Side-chain preferences of a nanobody against an archaeal EVE domain

A lysine on one strand of the target, an EVE domain-containing protein from Archaea, is met by both the framework and the CDR3 of the starting nanobody. Around it lie a charged stretch of chain, a small nonpolar patch and an acidic helical surface. Every structure and outcome described here comes from prediction, and none from measurement. Residues are numbered sequentially along each chain, not by an antibody scheme.

Target: MSEDQNYGYILRLSTEDWRDQVYELKKYYSGVMRGWKRETPILLAMKTDAGDSFIGYGVVGKVEHLWELPPEEEAYCRENNWKCALTFKALNRFERPYPIKESLLAEDPRKGSFLHAARLTEDQVDAILDAAEEYQEKTENP

Starting nanobody: QVQLQESGGGLVQAGGSLRLSCAASGSTDIPNVMGWYRQAPGKQREFVAISLKKRFFQAGSVKGRFTISRDNAKNTVYLQMNSLEPEDTAVYYCNVDVGYREYWGQGTQVTVSA

The two are predicted to dock like this:
């Protein structure tokens, strides 16, 4: 059985400093191994004032293991218990964080940290991104 | 060996439109990713729009103004650029992933005058 090349993942950001690092560097350092591959969609999530929310998305362009990183970057990853770096070839941040409770995952038993590195089917990724984009276009009170 | 043929850049007044094209040739299967990046003077190259298989992704800054499309029979990706603003001035690069390799076009200048 061949694997679905379009499986995507949720990756969580625990602090605003690490969120800012992702968008500044276009890179996510992962402490979790999932056999990361190029061309993988990533939904980025963190807690916000609107609750636990998708804050953006990316498409992986490059995966580097620790031994593939420059020495300074490798040391940085080891200091933080990160195993690899995912460089995004596409990366967007939503203006309005999209609450997970309003998504197709509203009834998902996985919550909070249990969503970290959670696998999504291609249809799930597409549905969440379509809904998140619609959420950006609507204002709460015109 | 993949070759990329870009066209469609130029000079346009604010509010105008341009259509960029990039055809991938030189063998092989349908590319998994085709898309566009841009680099303004003094800035890092940034994502504009990509096609991943059948789904399109667009940078927030161009949403609603730029439309990416793709003709798989011709292995060609297009970028329709409407309502152009001076801030869209940049060199636009075609980017293609095929056969586990990434290819870049030579770049096409787009200049939007006030």
């Amino acid at each position: 059985m061949s694997e679905d090349q379009n499986y995507g993942y949720i990756l969580r950001l625990s602090t605003e400093d690490w969120r800012d690092q992702v968008y500044e560097l276009k890179k996510y350092y992962s402490g979790v191994m999932r056999g990361w591959k190029r061309e993988t969609p990533i939904l980025l999530a963190m807690k916000t004032d609107a609750g636990d929310s998708f804050i953006g998305y990316g498409v992986v362009g490059k995966v580097e293991h620790l031994w593939e990183l420059p020495p300074e970057e490798e040391a940085y990853c080891r200091e933080n218990n990160w195993k690899c770096a995912l460089t995004f070839k596409a990366l967007n941040r939503f203006e309005r964080p999209y609450p997970i409770k309003e998504s197709l995952l509203a009834e998902d038993p996985r919550k909070g940290s249990f969503l970290h590195a959670a696998r999504l089917t291609e249809d799930q990724v597409d549905a969440i991104l379509d809904a998140a984009e619609e959420y950006q276009e609507k204002t709460e009170n015109p | 060996q993949v070759q990329l043929q870009e066209s469609g850049g130029g000079l346009v007044q604010a509010g105008g439109s341009l259509r960029l094209s990039c055809a991938a040739s030189g063998s092989t299967d349908i590319p998994n990713v085709m898309g566009w990046y841009r680099q303004a003077p003094g800035k890092q190259r940034e994502f504009v729009a990509i096609s991943l298989k059948k789904r399109f992704f667009q940078a927030g800054s161009v949403k609603g103004r730029f439309t990416i499309s793709r003709d798989n029979a011709k292995n060609t990706v297009y970028l329709q650029m409407n309502s152009l603003e001076p801030e869209d001035t940049a060199v636009y690069y075609c980017n293609v992933d095929v056969g586990y390799r990434e290819y870049w076009g030579q770049g096409t200048q787009v200049t939007v005058s006030a």

That lysine is Lys89, and the binder reaches it with Tyr37, Asn95, Asp97 and Glu102. The binder's CDR1 rests against target Glu39, while its CDR2 covers the nonpolar Val59 and Ala90 and extends to the acidic Asp126 and Asp130. Each mutant is compared with the parent sequence, meaning the best design at that point.

Asp97→His, in CDR3, is predicted to leave the binder's hold on the target far looser than that of the parent sequence. The aspartate forms salt bridges with target Arg38 and Lys89, despite lying near the like-charged Glu39. A mostly neutral histidine cannot replace that charge, which may be why no reliable binding pose emerges.

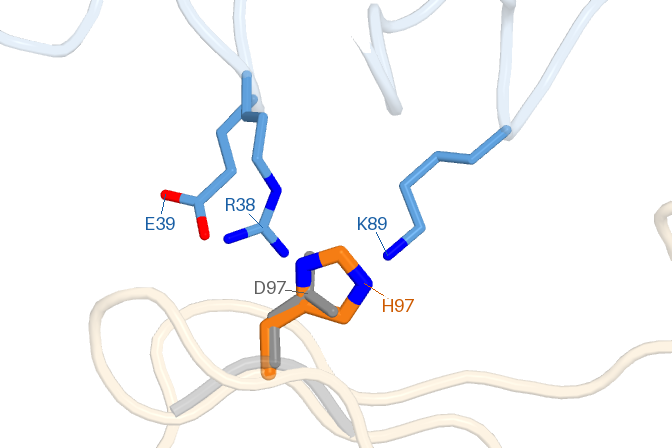
Asp97→His overlaid on the parent pose near target Arg38, Glu39 and Lys89, with the old side chain gray, the new one orange and target residues blue. These views use one predicted model apiece and draw its polar contacts as dashes; some don't hold up in repeat predictions, and the text doesn't count them.

Asp97→Lys likely makes a much poorer binder than the parent sequence, by prediction. Again the mutant cannot be placed with confidence. Lysine might suit the target's Glu39, but it removes the bridges to Arg38 and Lys89 and would presumably repel both residues.

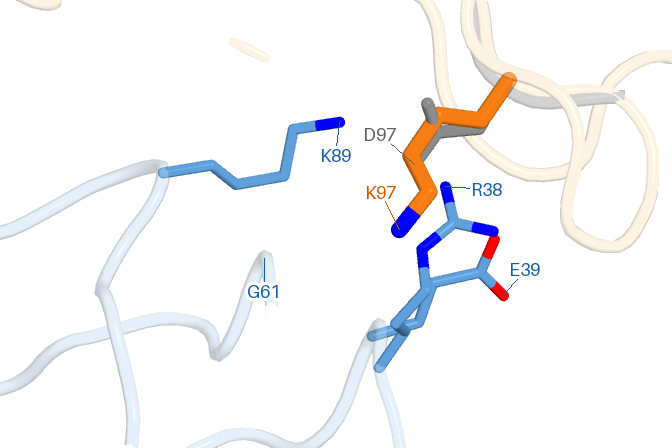
Asp97→Lys overlaid on the parent pose, with target Arg38, Glu39 and Lys89.

Glu102→Asp, also in CDR3, yields a binder expected to grip the target about as firmly as the parent sequence. The shorter acid keeps the salt bridge to target Lys89 and adds one to Arg38, while the binder's Asp97 settles against Glu39. Either acid apparently serves here, and Glu102 stays.

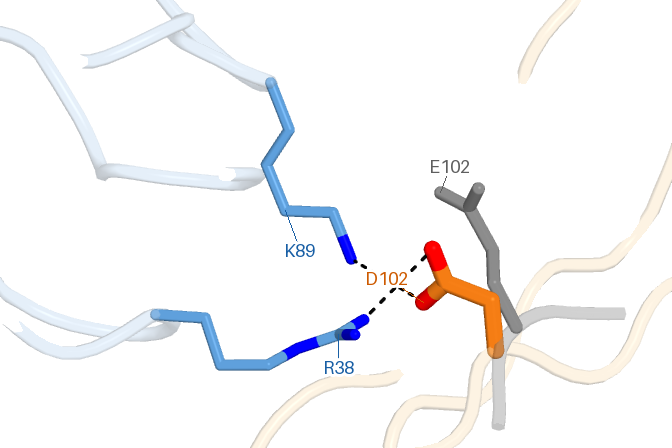
Glu102→Asp with target Arg38 and Lys89.

Val33→Ile, in CDR1, tightens the modelled hold relative to the parent sequence. Valine lies against target Glu39, and isoleucine, one carbon larger, touches Lys89 as well. Both target residues have hydrocarbon stems beneath their charged tips, so better nonpolar packing is a plausible cause. The mutation is carried forward.

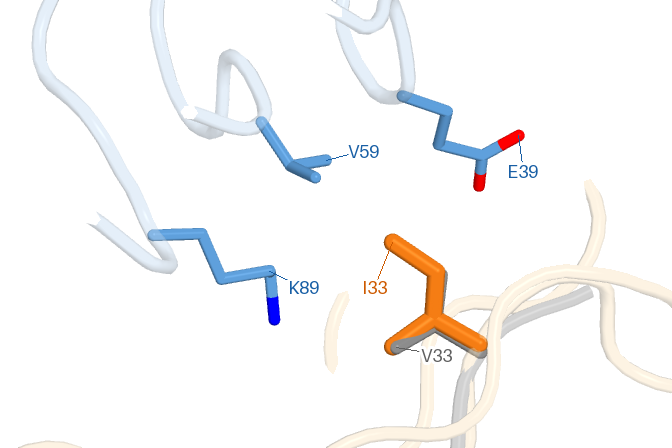
Val33→Ile with target Glu39, Val59 and Lys89.

Arg55→Asn/Asp97→Ala, spanning CDR2 and CDR3, is predicted to give a far poorer binder than the parent sequence. Asn55 still touches target Leu129, but has only backbone hydrogen bonds to Asp126 and Asp130, where arginine made salt bridges. Ala97 sits against Glu39 and offers no charge to Arg38 or Lys89. The pose shifts, parting the binder's Asn32 from target Glu39 and its Ile33 from Lys89. Lost charge pairing is the likely cause, though the share of each mutation is unknown.

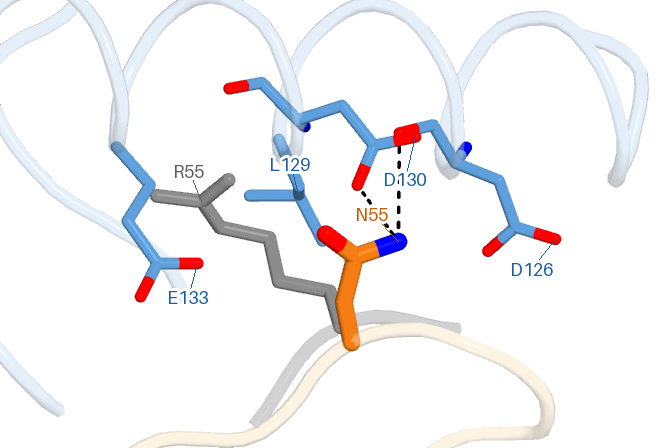
Arg55→Asn with target Asp126, Leu129, Asp130 and Glu133, the earlier binder overlaid on the new pose.

Asp97→Trp yields a binder computed to grip far less firmly than the parent sequence, and no dependable pose is found. The large ring may crowd the site. What tryptophan shares with the other replacements, however, is the lack of a negative charge to pair with target Arg38 and Lys89.

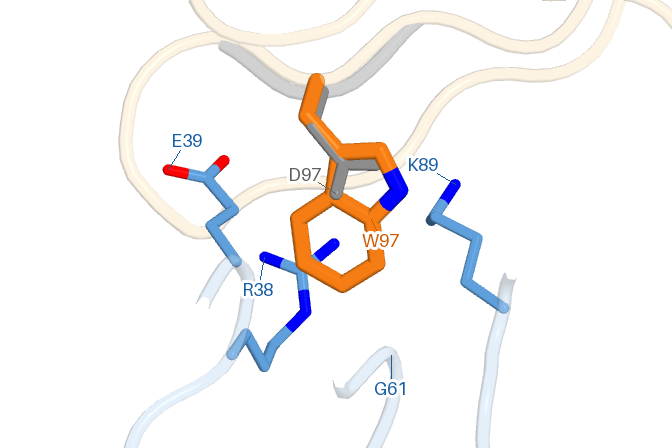
Asp97→Trp overlaid on the parent pose, with target Arg38, Glu39 and Lys89.

Lys53→Arg, in CDR2, leaves the predicted hold tighter than that of the parent sequence. Both side chains lie against target Asn6 and form a salt bridge with Glu122, and arginine actually gives up a hydrogen bond to the backbone of Asp4. Its broad guanidinium group may pair better with the carboxylate, but the contacts alone do not explain the gain. Arg53 joins Ile33 in the parent sequence.

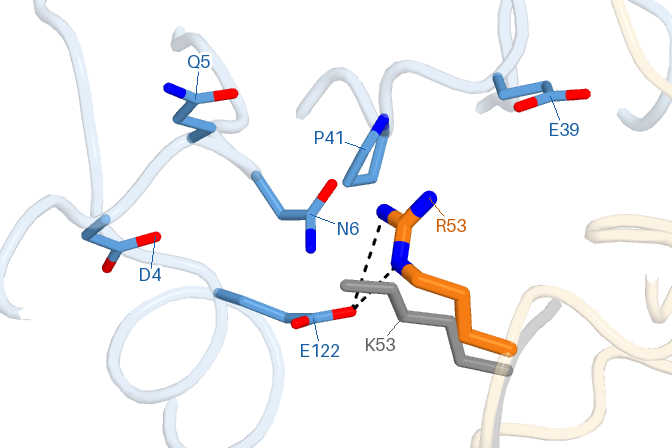
Lys53→Arg with target Asp4, Asn6 and Glu122.

Ile50→Asn, in CDR2, likely makes a much poorer binder than the parent sequence, as modelled. Isoleucine covers target Val59 and Ala90, whereas asparagine leaves them and hydrogen-bonds to the backbone of Lys89. The binder moves, its Tyr37 losing Lys89 and its Ile33 losing Glu39. New salt bridges from binder Lys54 and Arg55 to the helical acids do not compensate, which suggests that this patch needs a nonpolar partner.

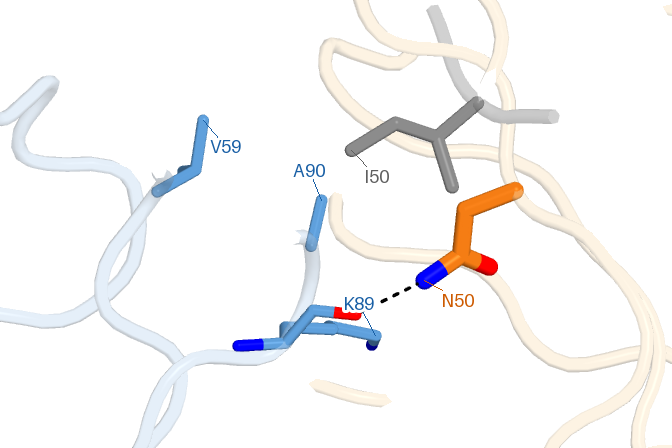
Ile50→Asn with target Val59, Lys89 and Ala90.

Gly99→Gln, in CDR3, yields a predicted grip about as firm as that of the parent sequence. Neither residue makes lasting contact with the target. The neighbouring Tyr100 gains contacts with target Lys37 and Arg38, but to no evident benefit, and the mutation is not kept.

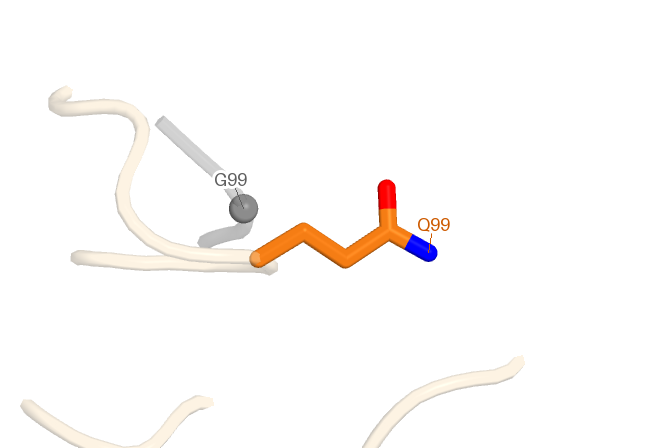
Gly99→Gln, with no target residue close enough to be drawn.

Tyr100→Thr, in CDR3, leaves the computed hold essentially where it is in the parent sequence. Tyrosine and threonine alike only graze target Arg38, so the ring probably contributes little. The binder's Gly99 gains a backbone hydrogen bond to Glu39 without changing the outcome, and Tyr100 stays.

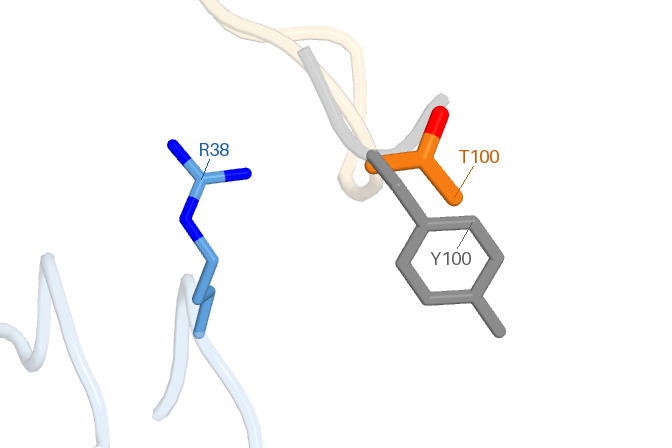
Tyr100→Thr with target Arg38.

Arg55→His/Asp97→Tyr is expected to give a far poorer binder than the parent sequence. His55 hydrogen-bonds to target Asp126, Asp130 and Glu133, and Tyr97 to Arg38 and Glu39, but the salt bridges at both positions are gone. The pose shifts, again separating binder Asn32 from Glu39 and Ile33 from Lys89. Neutral hydrogen bonds seem a poor substitute for charge pairs, although the two mutations cannot be judged separately here.

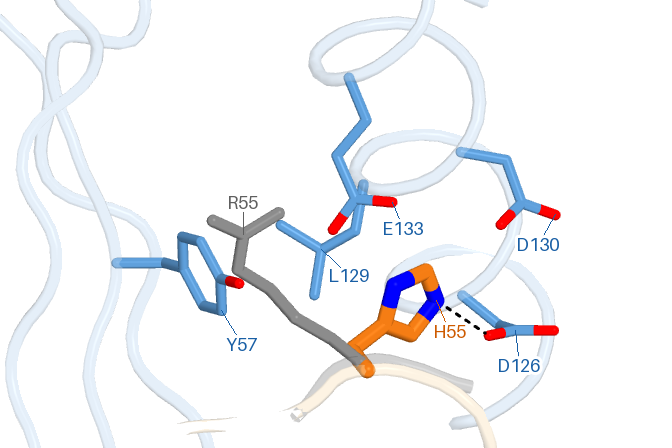
Arg55→His with target Tyr57, Asp126, Leu129, Asp130 and Glu133, the earlier binder overlaid on the new pose.

Arg55→Gly yields a binder predicted to grip far less firmly than the parent sequence, with no trustworthy pose. Arginine lies along target Asp126 and Leu129 and bridges to Asp130. Glycine removes both packing and charge, and may also make the loop more flexible. With Asp97 intact, this mutant shows that position 55 matters in its own right.

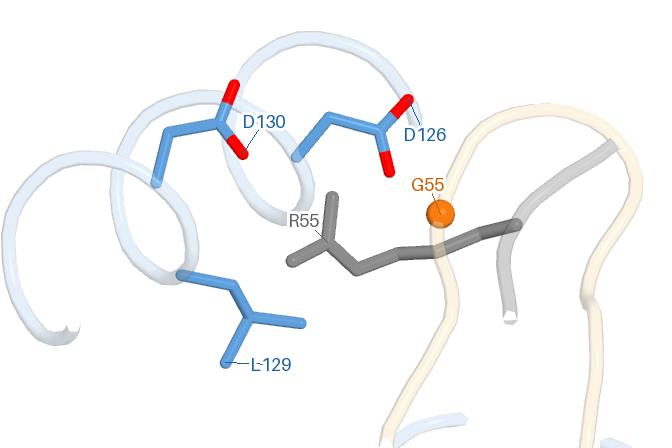
Arg55→Gly with target Asp126, Leu129 and Asp130.

Leu52→Phe/Gly99→Arg, in CDR2 and CDR3, leaves the modelled hold tighter than that of the parent sequence. Phe52 keeps the leucine's contacts with target Glu39 and Val59 and also reaches Pro41, whose ring is a good partner for an aromatic side chain. Arg99 only brushes Glu39. Elsewhere, binder Ile33 meets Val59, Ile50 trades Val59 for Lys89, and Lys54 bridges to Asp130, while Phe57 loses Leu129 and Gln58 loses its backbone bond to Asn92. The contacts point to the phenylalanine, but neither mutation is tested alone. Both are carried forward.

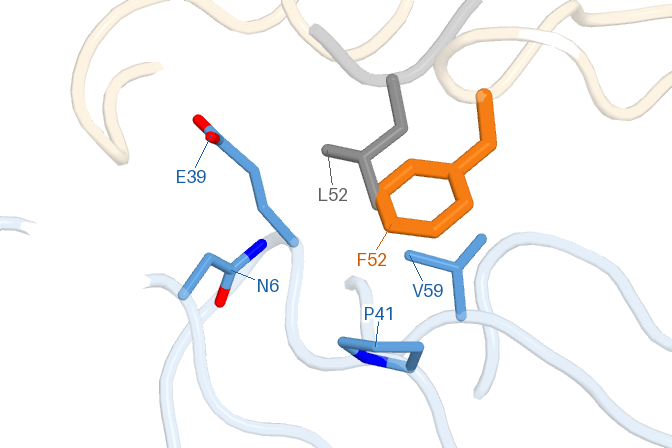
Leu52→Phe with target Asn6, Glu39, Pro41 and Val59.

Phe56→Thr, in CDR2, is likely on par with the parent sequence in predicted binding. Either residue hydrogen-bonds to target Asn92 through its own backbone, which would explain why the side chain matters little. Phe56 is retained.

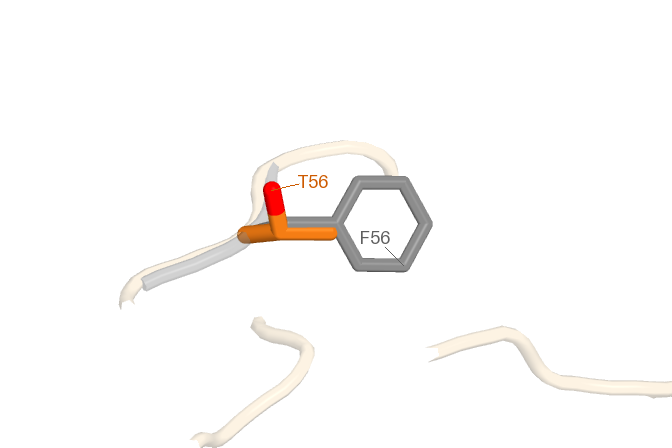
Phe56→Thr, with no target residue close enough to be drawn.

Arg101→Asp, in CDR3, yields a binder computed to grip about as firmly as the parent sequence. Both residues make only glancing contact with target Arg38 and Glu39, so the position is probably too peripheral for a charge reversal to register. The mutation is not kept.

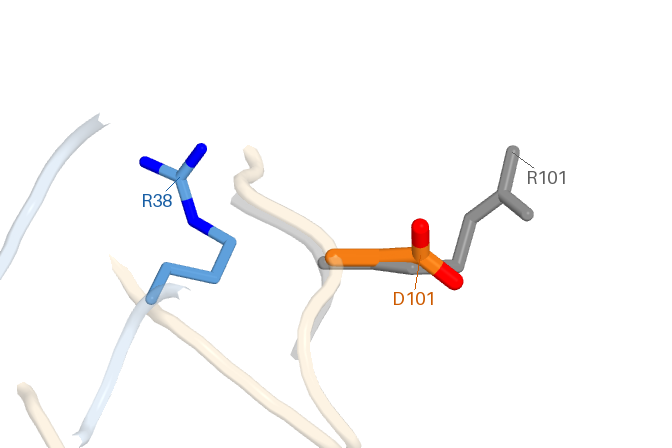
Arg101→Asp with target Arg38.

The best design overall is therefore Val33→Ile/Leu52→Phe/Lys53→Arg/Gly99→Arg. It is predicted to bind far better than the starting nanobody, and its interface is modelled with confidence.

Final nanobody: QVQLQESGGGLVQAGGSLRLSCAASGSTDIPNIMGWYRQAPGKQREFVAISFRKRFFQAGSVKGRFTISRDNAKNTVYLQMNSLEPEDTAVYYCNVDVRYREYWGQGTQVTVSA

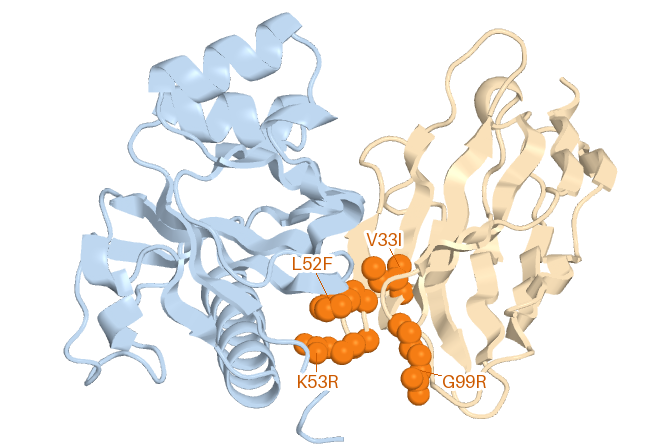
The final complex, with the target pale blue, the binder pale orange and the side chains that differ from the start as orange spheres.

The predictions favor a binder that matches charge in two regions of this target and packs nonpolar side chains between them. Target Arg38 and Lys89 call for aspartate at binder position 97, supported by either acid at 102. The acidic surface from Glu122 to Glu133 calls for a basic CDR2, with arginine at 55 and arginine in preference to lysine at 53. Val59, Ala90, Pro41 and the stems of Glu39 and Lys89 are best covered by isoleucine at 33 and 50 and, less certainly, phenylalanine at 52. Binder Asn32, Tyr37, Phe47, Phe57 and Asn95 also line the interface but are not varied, while positions 56, 99, 100 and 101 tolerate the substitutions tried. The changes to avoid are removing the charge at 97, replacing the arginine at 55 and putting a polar side chain at 50, even where new hydrogen bonds form in exchange.